# Fitting a minibinder to a Pseudomonas TrwC relaxase domain

The binder covers a largely hydrophobic surface where helices meet strands on a TrwC relaxase domain-containing protein from Pseudomonas.

Target sequence: MFNVTSIKGSNQYAAAGYYTAADDYYAKESPGEWQGIGAELLGLDGPIDQKELAKLFDGKLPNGELMPKPVNKETGQIVNRRMGLDLTFSAPKSVSMQALIAGDKDVVAAHDRAVTKAMEHVEKLAQTRRKEHGKSMLERTGNLIIGKFRHELSRAKDPQLHTHAVVVTACI

Starting minibinder, 64 residues: SRARADDAESADYIRQFLRALERAKNGDDDLDALAAAADEDDEERRQMARQMRKLLDFFDDDDD

Predicted structure:
């Protein structure tokens, strides 16, 4: 199953905490992982921590730059920015049981490779739909900053292998 | 283990996403037609169309 959810609100630290919190009850292997040419260009590397993600949700880049805040051109008022977009890839129950209960690490690895490939295609889509006259360099290139967080439990606490692939709004 | 056989094959549910994305990217698949063609028994197609619309709208600055 695939779901798209806008990441909204005013508490960047709490929103980041939802994704970075440990939820790897069975596999115990997912500290978060960067993906995308935007992440590469900004030198984002290694595990994703809550403070680092919260800064990106606030439009603060690793190099100290602040992304332009959108404004209403007629009023001059700052428009609330979405923090990002959550693309959630959830395995079916049978696949989740094989991966998490039966402990089949090959199934988990296949899930991870497929999510990486899916997000490569999403970045290519963003690049083809780039705004040539966009206000920022990231908007003009379509290069993405993606954080991936594999979790293992549904909200009902049932085994559910799923990955949140978070596209940070600062790059779009 | 069969690394090549493990690519998108063991994650067929993500392959369905890739097919929908390719259709939307090429403009040959009308997302409104995909959603409108669905009935009660075709909820998976309606769900994919809704999610793909959200994704495309996000890149077009229609995130509100």
């Amino acid at each position: 199953m695939f779901n798209v959810t806008s990441i909204k609100g005013s508490n960047q630290y709490a929103a980041a905490g939802y994704y970075t919190a440990a939820d790897d009850y069975y596999a115990k292997e997912s500290p978060g992982e960067w993906q995308g040419i935007g992440a590469e260009l900004l030198g984002l590397d290694g595990p994703i921590d809550q403070k680092e993600l919260a800064k990106l949700f606030d439009g603060k880049l690793p190099n100290g730059e602040l992304m332009p805040k959108p404004v209403n051109k007629e009023t001059g008022q700052i428009v609330n920015r979405r923090m990002g977009l959550d693309l959630t890839f959830s395995a079916p129950k049978s696949v989740s049981m094989q991966a998490l209960i039966a402990g089949d690490k090959d199934v988990v690895a296949a899930h991870d490779r497929a999510v990486t490939k899916a997000m490569e295609h999403v970045e290519k889509l963003a690049q083809t739909r780039r705004k040539e006259h966009g206000k920022s360099m990231l908007e003009r290139t379509g290069n993405l900053i993606i954080g991936k967080f594999r979790h293992e439990l549904s909200r009902a606490k049932d085994p559910q292998l799923h990955t949140h692939a978070v596209v940070v709004t600062a790059c779009i | 283990s069969r690394a090549r056989a493990d690519d998108a094959e063991s994650a067929d549910y993500i392959r369905q996403f890739l097919r929908a994305l390719e259709r939307a990217k090429n403009g040959d698949d009308d997302l409104d037609a995909l959603a409108a063609a669905a009935d009660e028994d075709d909820e998976e197609r309606r769900q994919m169309a809704r999610q793909m619309r959200k994704l495309l709208d996000f890149f077009d600055d229609d995130d509100d």

The binder's second helix lies across target residues F89, A114, A118 and H121, while its fourth runs from target F2 to R129. Each mutant is compared with the template, the best design so far. All structures and binding changes are computed, and none is confirmed by measurement.

## Y13->R and K54->R

What do two arginines do? They are predicted to diminish binding sharply, leaving no reliable pose. Binder Y13 normally rests on target S90, A91, P92 and V95 and hydrogen-bonds to H111, while binder K54 bonds to the target's V4 backbone. Losing the ring is the more drastic change, but neither mutation is tested alone.

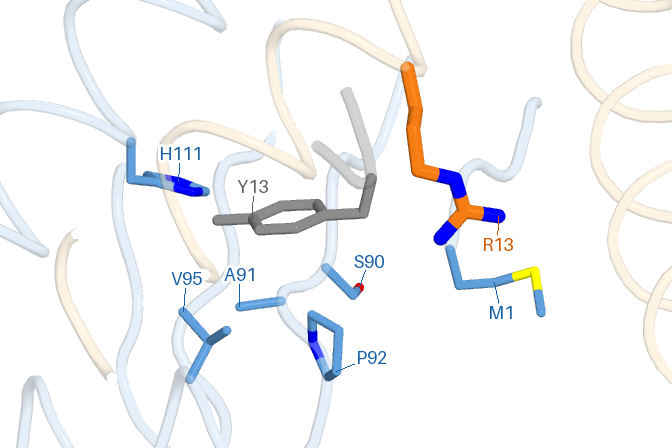
Y13->R overlaid on the template's pose near target P92, V95 and H111, with the old side chain gray, the new orange and target residues blue. Here and below, any dashes link polar atoms that lie close in one sampled model; the discussion ignores those that don't recur across predictions.

## L21->Y, F59->Q and D60->N

Can these three positions become tyrosine and two amides? The combination is predicted to be severely damaging, and its placement is uncertain. Binder L21 and F59 both cover target V122, and binder D60 forms a salt bridge with target R129. Polar groups on a greasy surface and the lost charge could each contribute.

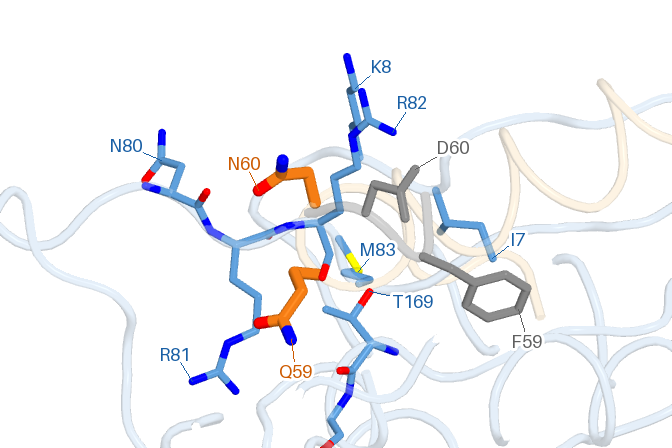
F59->Q and D60->N overlaid on the template's pose, with target K8, R82 and T169.

## N26->R and F59->L

How does the design respond to arginine at 26 and leucine at 59? This pair is predicted to be advantageous and becomes the template. Binder L59 keeps target L125 and A126 but gives up V122, L144 and I172, while binder L18 gains target K117 and binder L21 gains target L125. Position 26 has no lasting contact either way. The smaller leucine may let the helices settle, though its effect is not isolated.

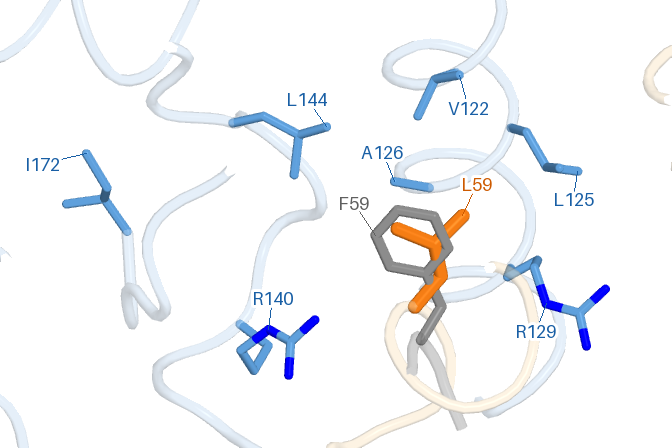
F59->L among target V122, L125, A126 and L144.

## K25->R and L31->F

Do larger side chains at 25 and 31 matter? They are predicted to be tolerated, and the template stays. Binder R25 retains target L125 and adds a hydrogen bond to the K124 backbone, while position 31 remains off the interface. Binder D29 gains a salt bridge with target R129, but binder L21 leaves target L125, so gains and losses may cancel.

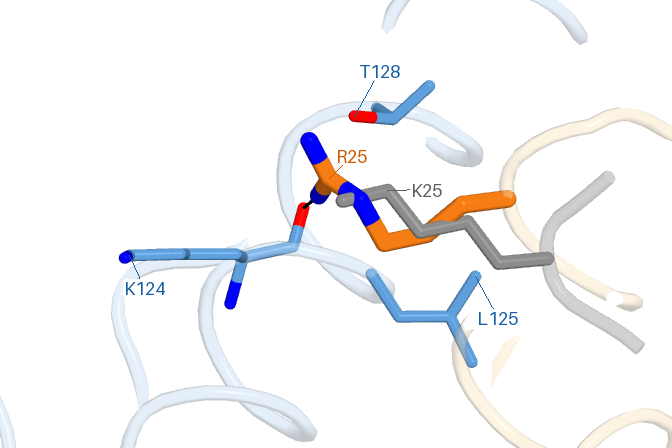
K25->R beside target K124 and L125.

## R4->M and S10->M

What follows from two methionines? The mutant is predicted to diminish binding. Binder S10 only grazes target A110, whereas M10 lies against target V95, A110 and H111. Position 4 stays uninvolved. The binder loses its Q47 hydrogen bond to target N3, suggesting that filling one spot can unsettle another.

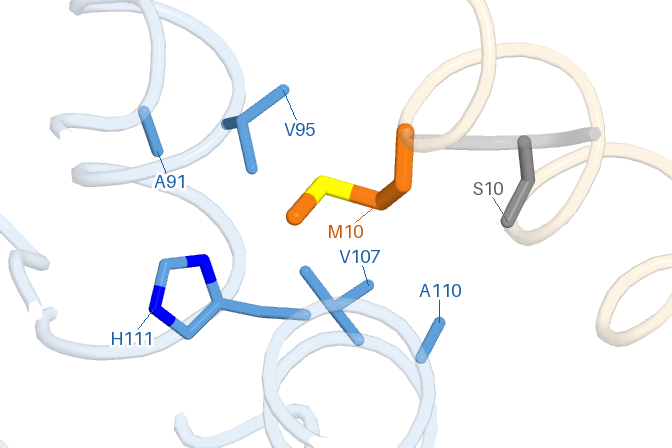
S10->M near target V95, A110 and H111.

## F58->Y and L59->Y

Is there room for neighboring tyrosines? They are predicted to be highly damaging, with no dependable pose. Binder F58 sits against target R82, G84, L85 and V167, and binder L59 against target L125 and A126. Phenylalanine fits both positions in the starting design, so burial of the added hydroxyls is a plausible cost.

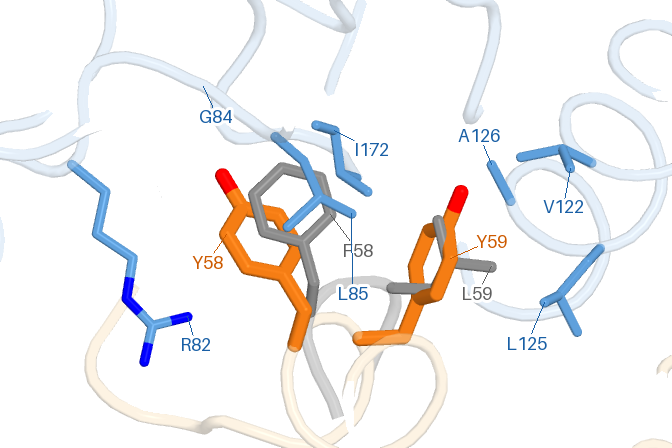
F58->Y and L59->Y with target G84, L85, L125 and A126.

## S1->D, A37->F and D61->G

Do mutations outside the interface count? These three are predicted to diminish binding. None holds the target steadily before or after. Binder F58 gains target T169 and binder L18 loses target K117, which does little to explain the decline.

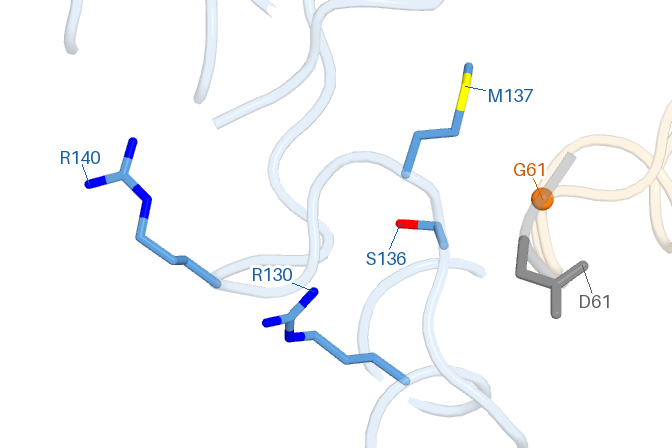
D61->G near target R130, M137 and R140.

## A35->S, M48->L and D61->G

How does glycine at 61 fare with serine at 35 and leucine at 48? This set is predicted to be damaging. Binder L48 covers target F2 as methionine does, and positions 35 and 61 have no stable partners. The hydrogen bond from neighboring binder Q47 to target N3 disappears, which may contribute.

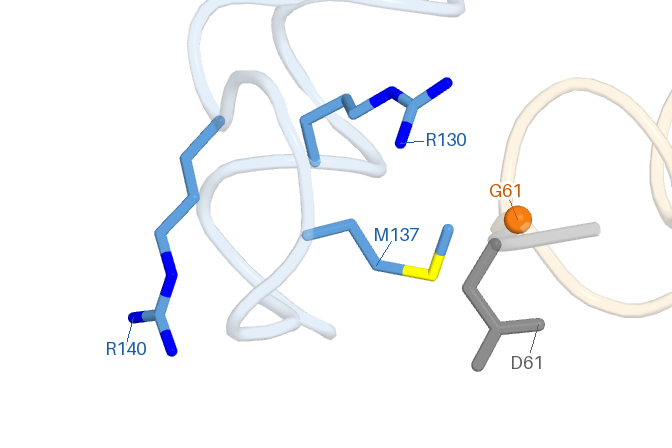
D61->G with target R130, M137 and R140.

## M52->A and D62->E

What if position 52 shrinks and the acid at 62 lengthens? Binding is predicted to diminish. Binder D62 has a salt bridge with target R140, while E62 merely brushes target R82. Binder L21 also loses target H121 and V122. M52 has no steady target contact, so it may instead support the binder's own helices.

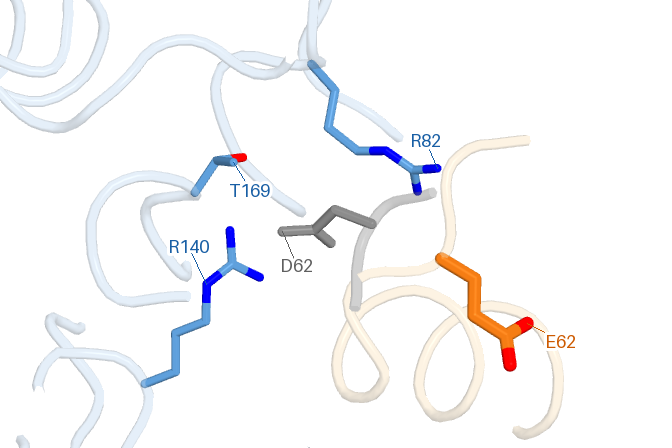
D62->E with target R82 and R140.

## L55->P and F58->Y

Can the fourth helix take a proline and a tyrosine? The prediction is a steep loss of binding, without a trustworthy pose. Binder L55 normally covers target L87 and V122, and proline probably disrupts its helix. Both mutants carrying F58->Y lose their pose, but each has another suspect mutation.

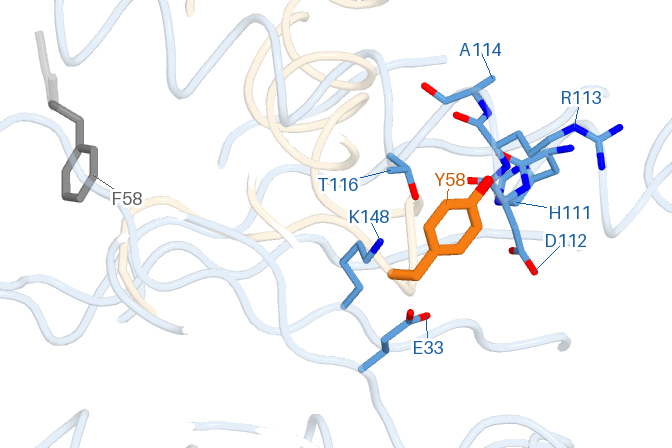
F58->Y overlaid on the template's pose, with target H111, R113 and A114.

## F17->W and D61->W

What do two tryptophans bring? They are predicted to be damaging. Binder F17 spans target F2, F89, A118 and V122, but W17 keeps only F89, suggesting that the larger ring fits poorly. Binder W61 reaches target T169, a contact aspartate lacks, without making up the difference.

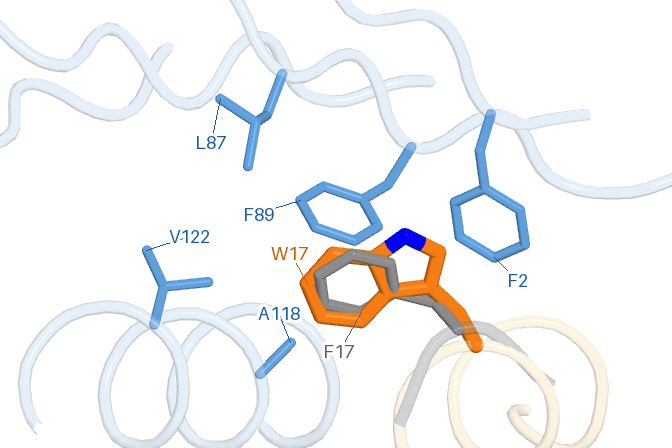
F17->W among target F2, F89, A118 and V122.

## I14->V and L21->P

How does the second helix handle valine and proline? They are predicted to diminish binding greatly, and no convincing pose remains. Binder I14 ordinarily meets target F89, A114 and V115, and binder L21 meets target H121, V122 and L125. Proline likely distorts the helix, obscuring any effect of the shorter valine.

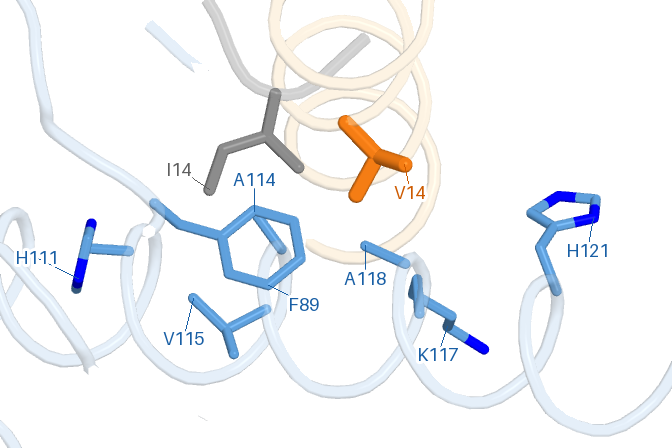
I14->V near target F89, A114 and V115.

## S10->F and D61->N

What happens with a ring at 10 and an amide at 61? The result is predicted to be very damaging. Unlike serine, binder F10 presses on target A91, P92, H111 and A114. The pose shifts and binder Y13 loses target S90, A91 and P92, so the rings seem to compete. Binder N61 only skims target R82.

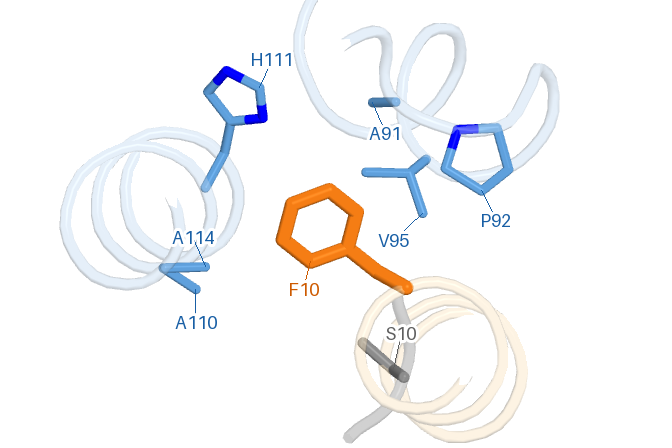
S10->F near target A91, P92 and H111, with the old binder overlaid on the new pose.

## L18->K and L56->Y

Can lysine and tyrosine replace two leucines? A large drop in binding is predicted, with the pose unresolved. Binder L18 lies on target K117, A118 and H121, where lysine could meet like-charge repulsion. Binder L56 rests against target R129, and tyrosine might crowd it. Either could be responsible.

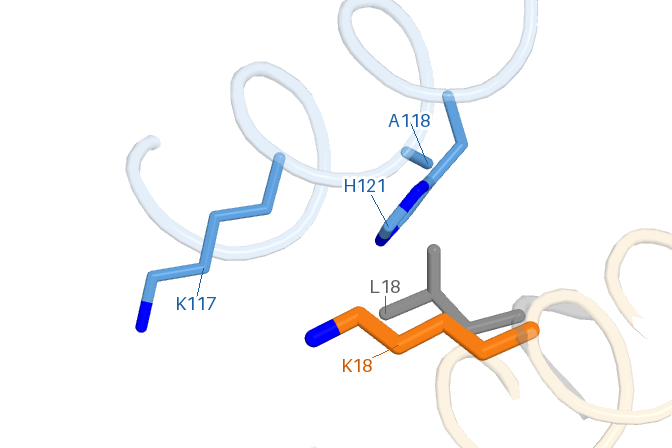
L18->K beside target K117, A118 and H121.

## S1->D, S10->M and D62->E

How does methionine at 10 behave alongside two acidic mutations? The trio is predicted to be strongly damaging. Binder M10 reaches target V95 and H111, while binder Y13 loses target S90 and binder I14 loses target F89, again suggesting crowding. Binder E62 trades the salt bridge with target R140 for a backbone hydrogen bond to target R82. Position 1 stays clear.

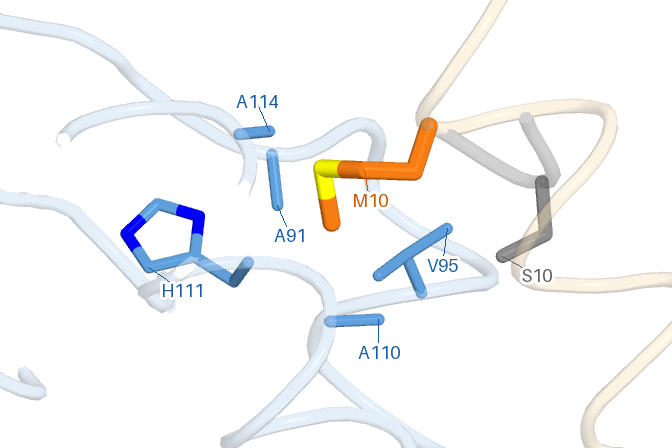
S10->M near target V95 and H111, with the old binder overlaid on the new pose.

## A11->P, A24->V and M48->L

What is the effect of three nonpolar swaps? They are predicted to be tolerated, leaving the template unchanged. Binder P11, in a loop, settles on target A114, which alanine only grazes. Binder V24 gains target L125 as binder L21 and K25 lose it, and binder L48 has little hold on target F2. Packing seems mostly redistributed.

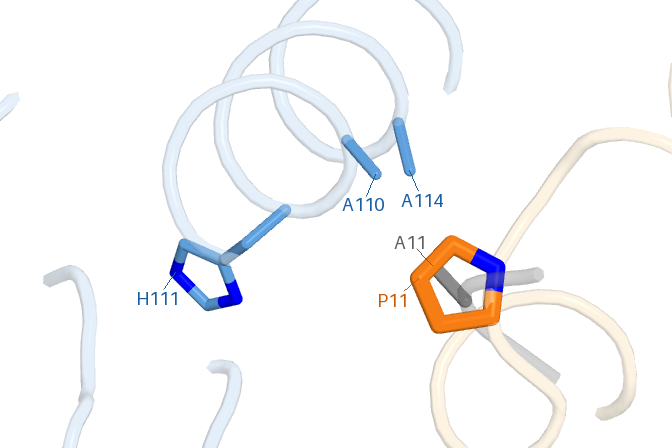
A11->P near target A110 and A114.

## I14->A and D61->Y

What comes of trimming 14 and enlarging 61? Predicted binding diminishes markedly. Binder A14 gives up target F89 and V115 and scarcely reaches A114, probably leaving a hydrophobic gap. Binder Y61 makes only glancing contact with target R82, and binder D6 ends up near like-charged target D104.

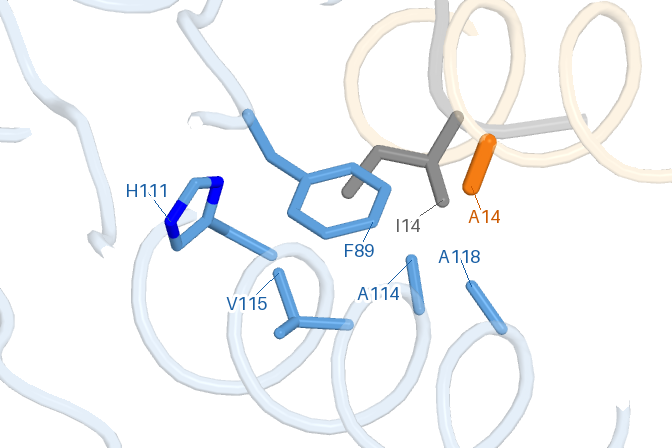
I14->A near target F89, A114 and V115.

## A11->P and D62->E

How do proline at 11 and glutamate at 62 combine? Together they are predicted to boost binding, and both enter the template. Binder P11 now rests on target A110 and may stiffen the loop before the second helix. Binder E62 drops the salt bridge with target R140, while binder F58 gains target T169 and binder I14 loses target F89. These mixed changes do not clearly explain the gain, and neither mutation appears in an improved mutant without the other.

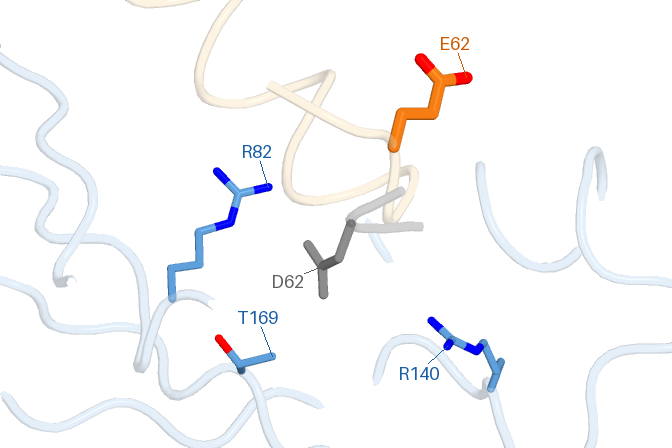
D62->E with target R82, R140 and T169.

## K25->R, Q47->H and D61->G

What do arginine, histidine and glycine do here? The mutant is predicted to be advantageous and becomes the template. Binder H47 keeps glutamine's hydrogen bond to target N3 and adds one to the F2 backbone. Binder R25 still covers target L125, while G61 forfeits the salt bridge that D61 makes with target R140 in the preceding template. The extra hydrogen bond is a plausible cause, though not an isolated one.

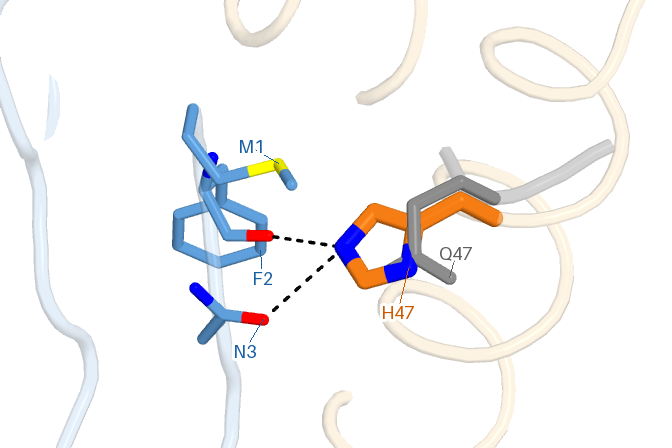
Q47->H beside target M1, F2 and N3.

## The resulting design

The best design carries A11->P, K25->R, N26->R, Q47->H, F59->L, D61->G and D62->E. It is predicted to bind far better than the start, with a confidently modelled interface.

Its sequence: SRARADDAESPDYIRQFLRALERARRGDDDLDALAAAADEDDEERRHMARQMRKLLDFLDGEDD

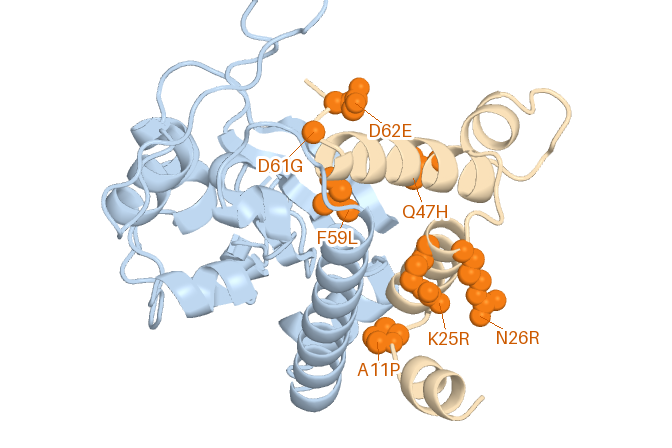
The whole complex, with the target pale blue, the binder pale orange and side chains that differ from the start as orange spheres.

## What this target wants

The predictions favor a hydrophobic face on two intact helices. On the second, binder Y13 covers target P92 and bonds to H111, I14 meets target A114, F17 spans target F2 to V122, and L18 and L21 flank target H121. On the fourth, binder L55, F58 and L59 supply nonpolar cover for target L87, L85 and L125 respectively.

Around that core, the favored design hydrogen-bonds to the target's first strand through binder H47, Q51 and K54, and pairs binder D60 with target R129. Proline suits loop position 11, and serine suits position 10.

Because mutations come in groups, the cautions are inferences. The predictions argue against bulk at binder position 10, tryptophan at 17, trimming 14, proline at 21 or 55, positive charge at 13 or 18, and polar groups at 58 or 59. They favor side chains that fit without displacing their neighbors, even when a larger one would touch more of the target.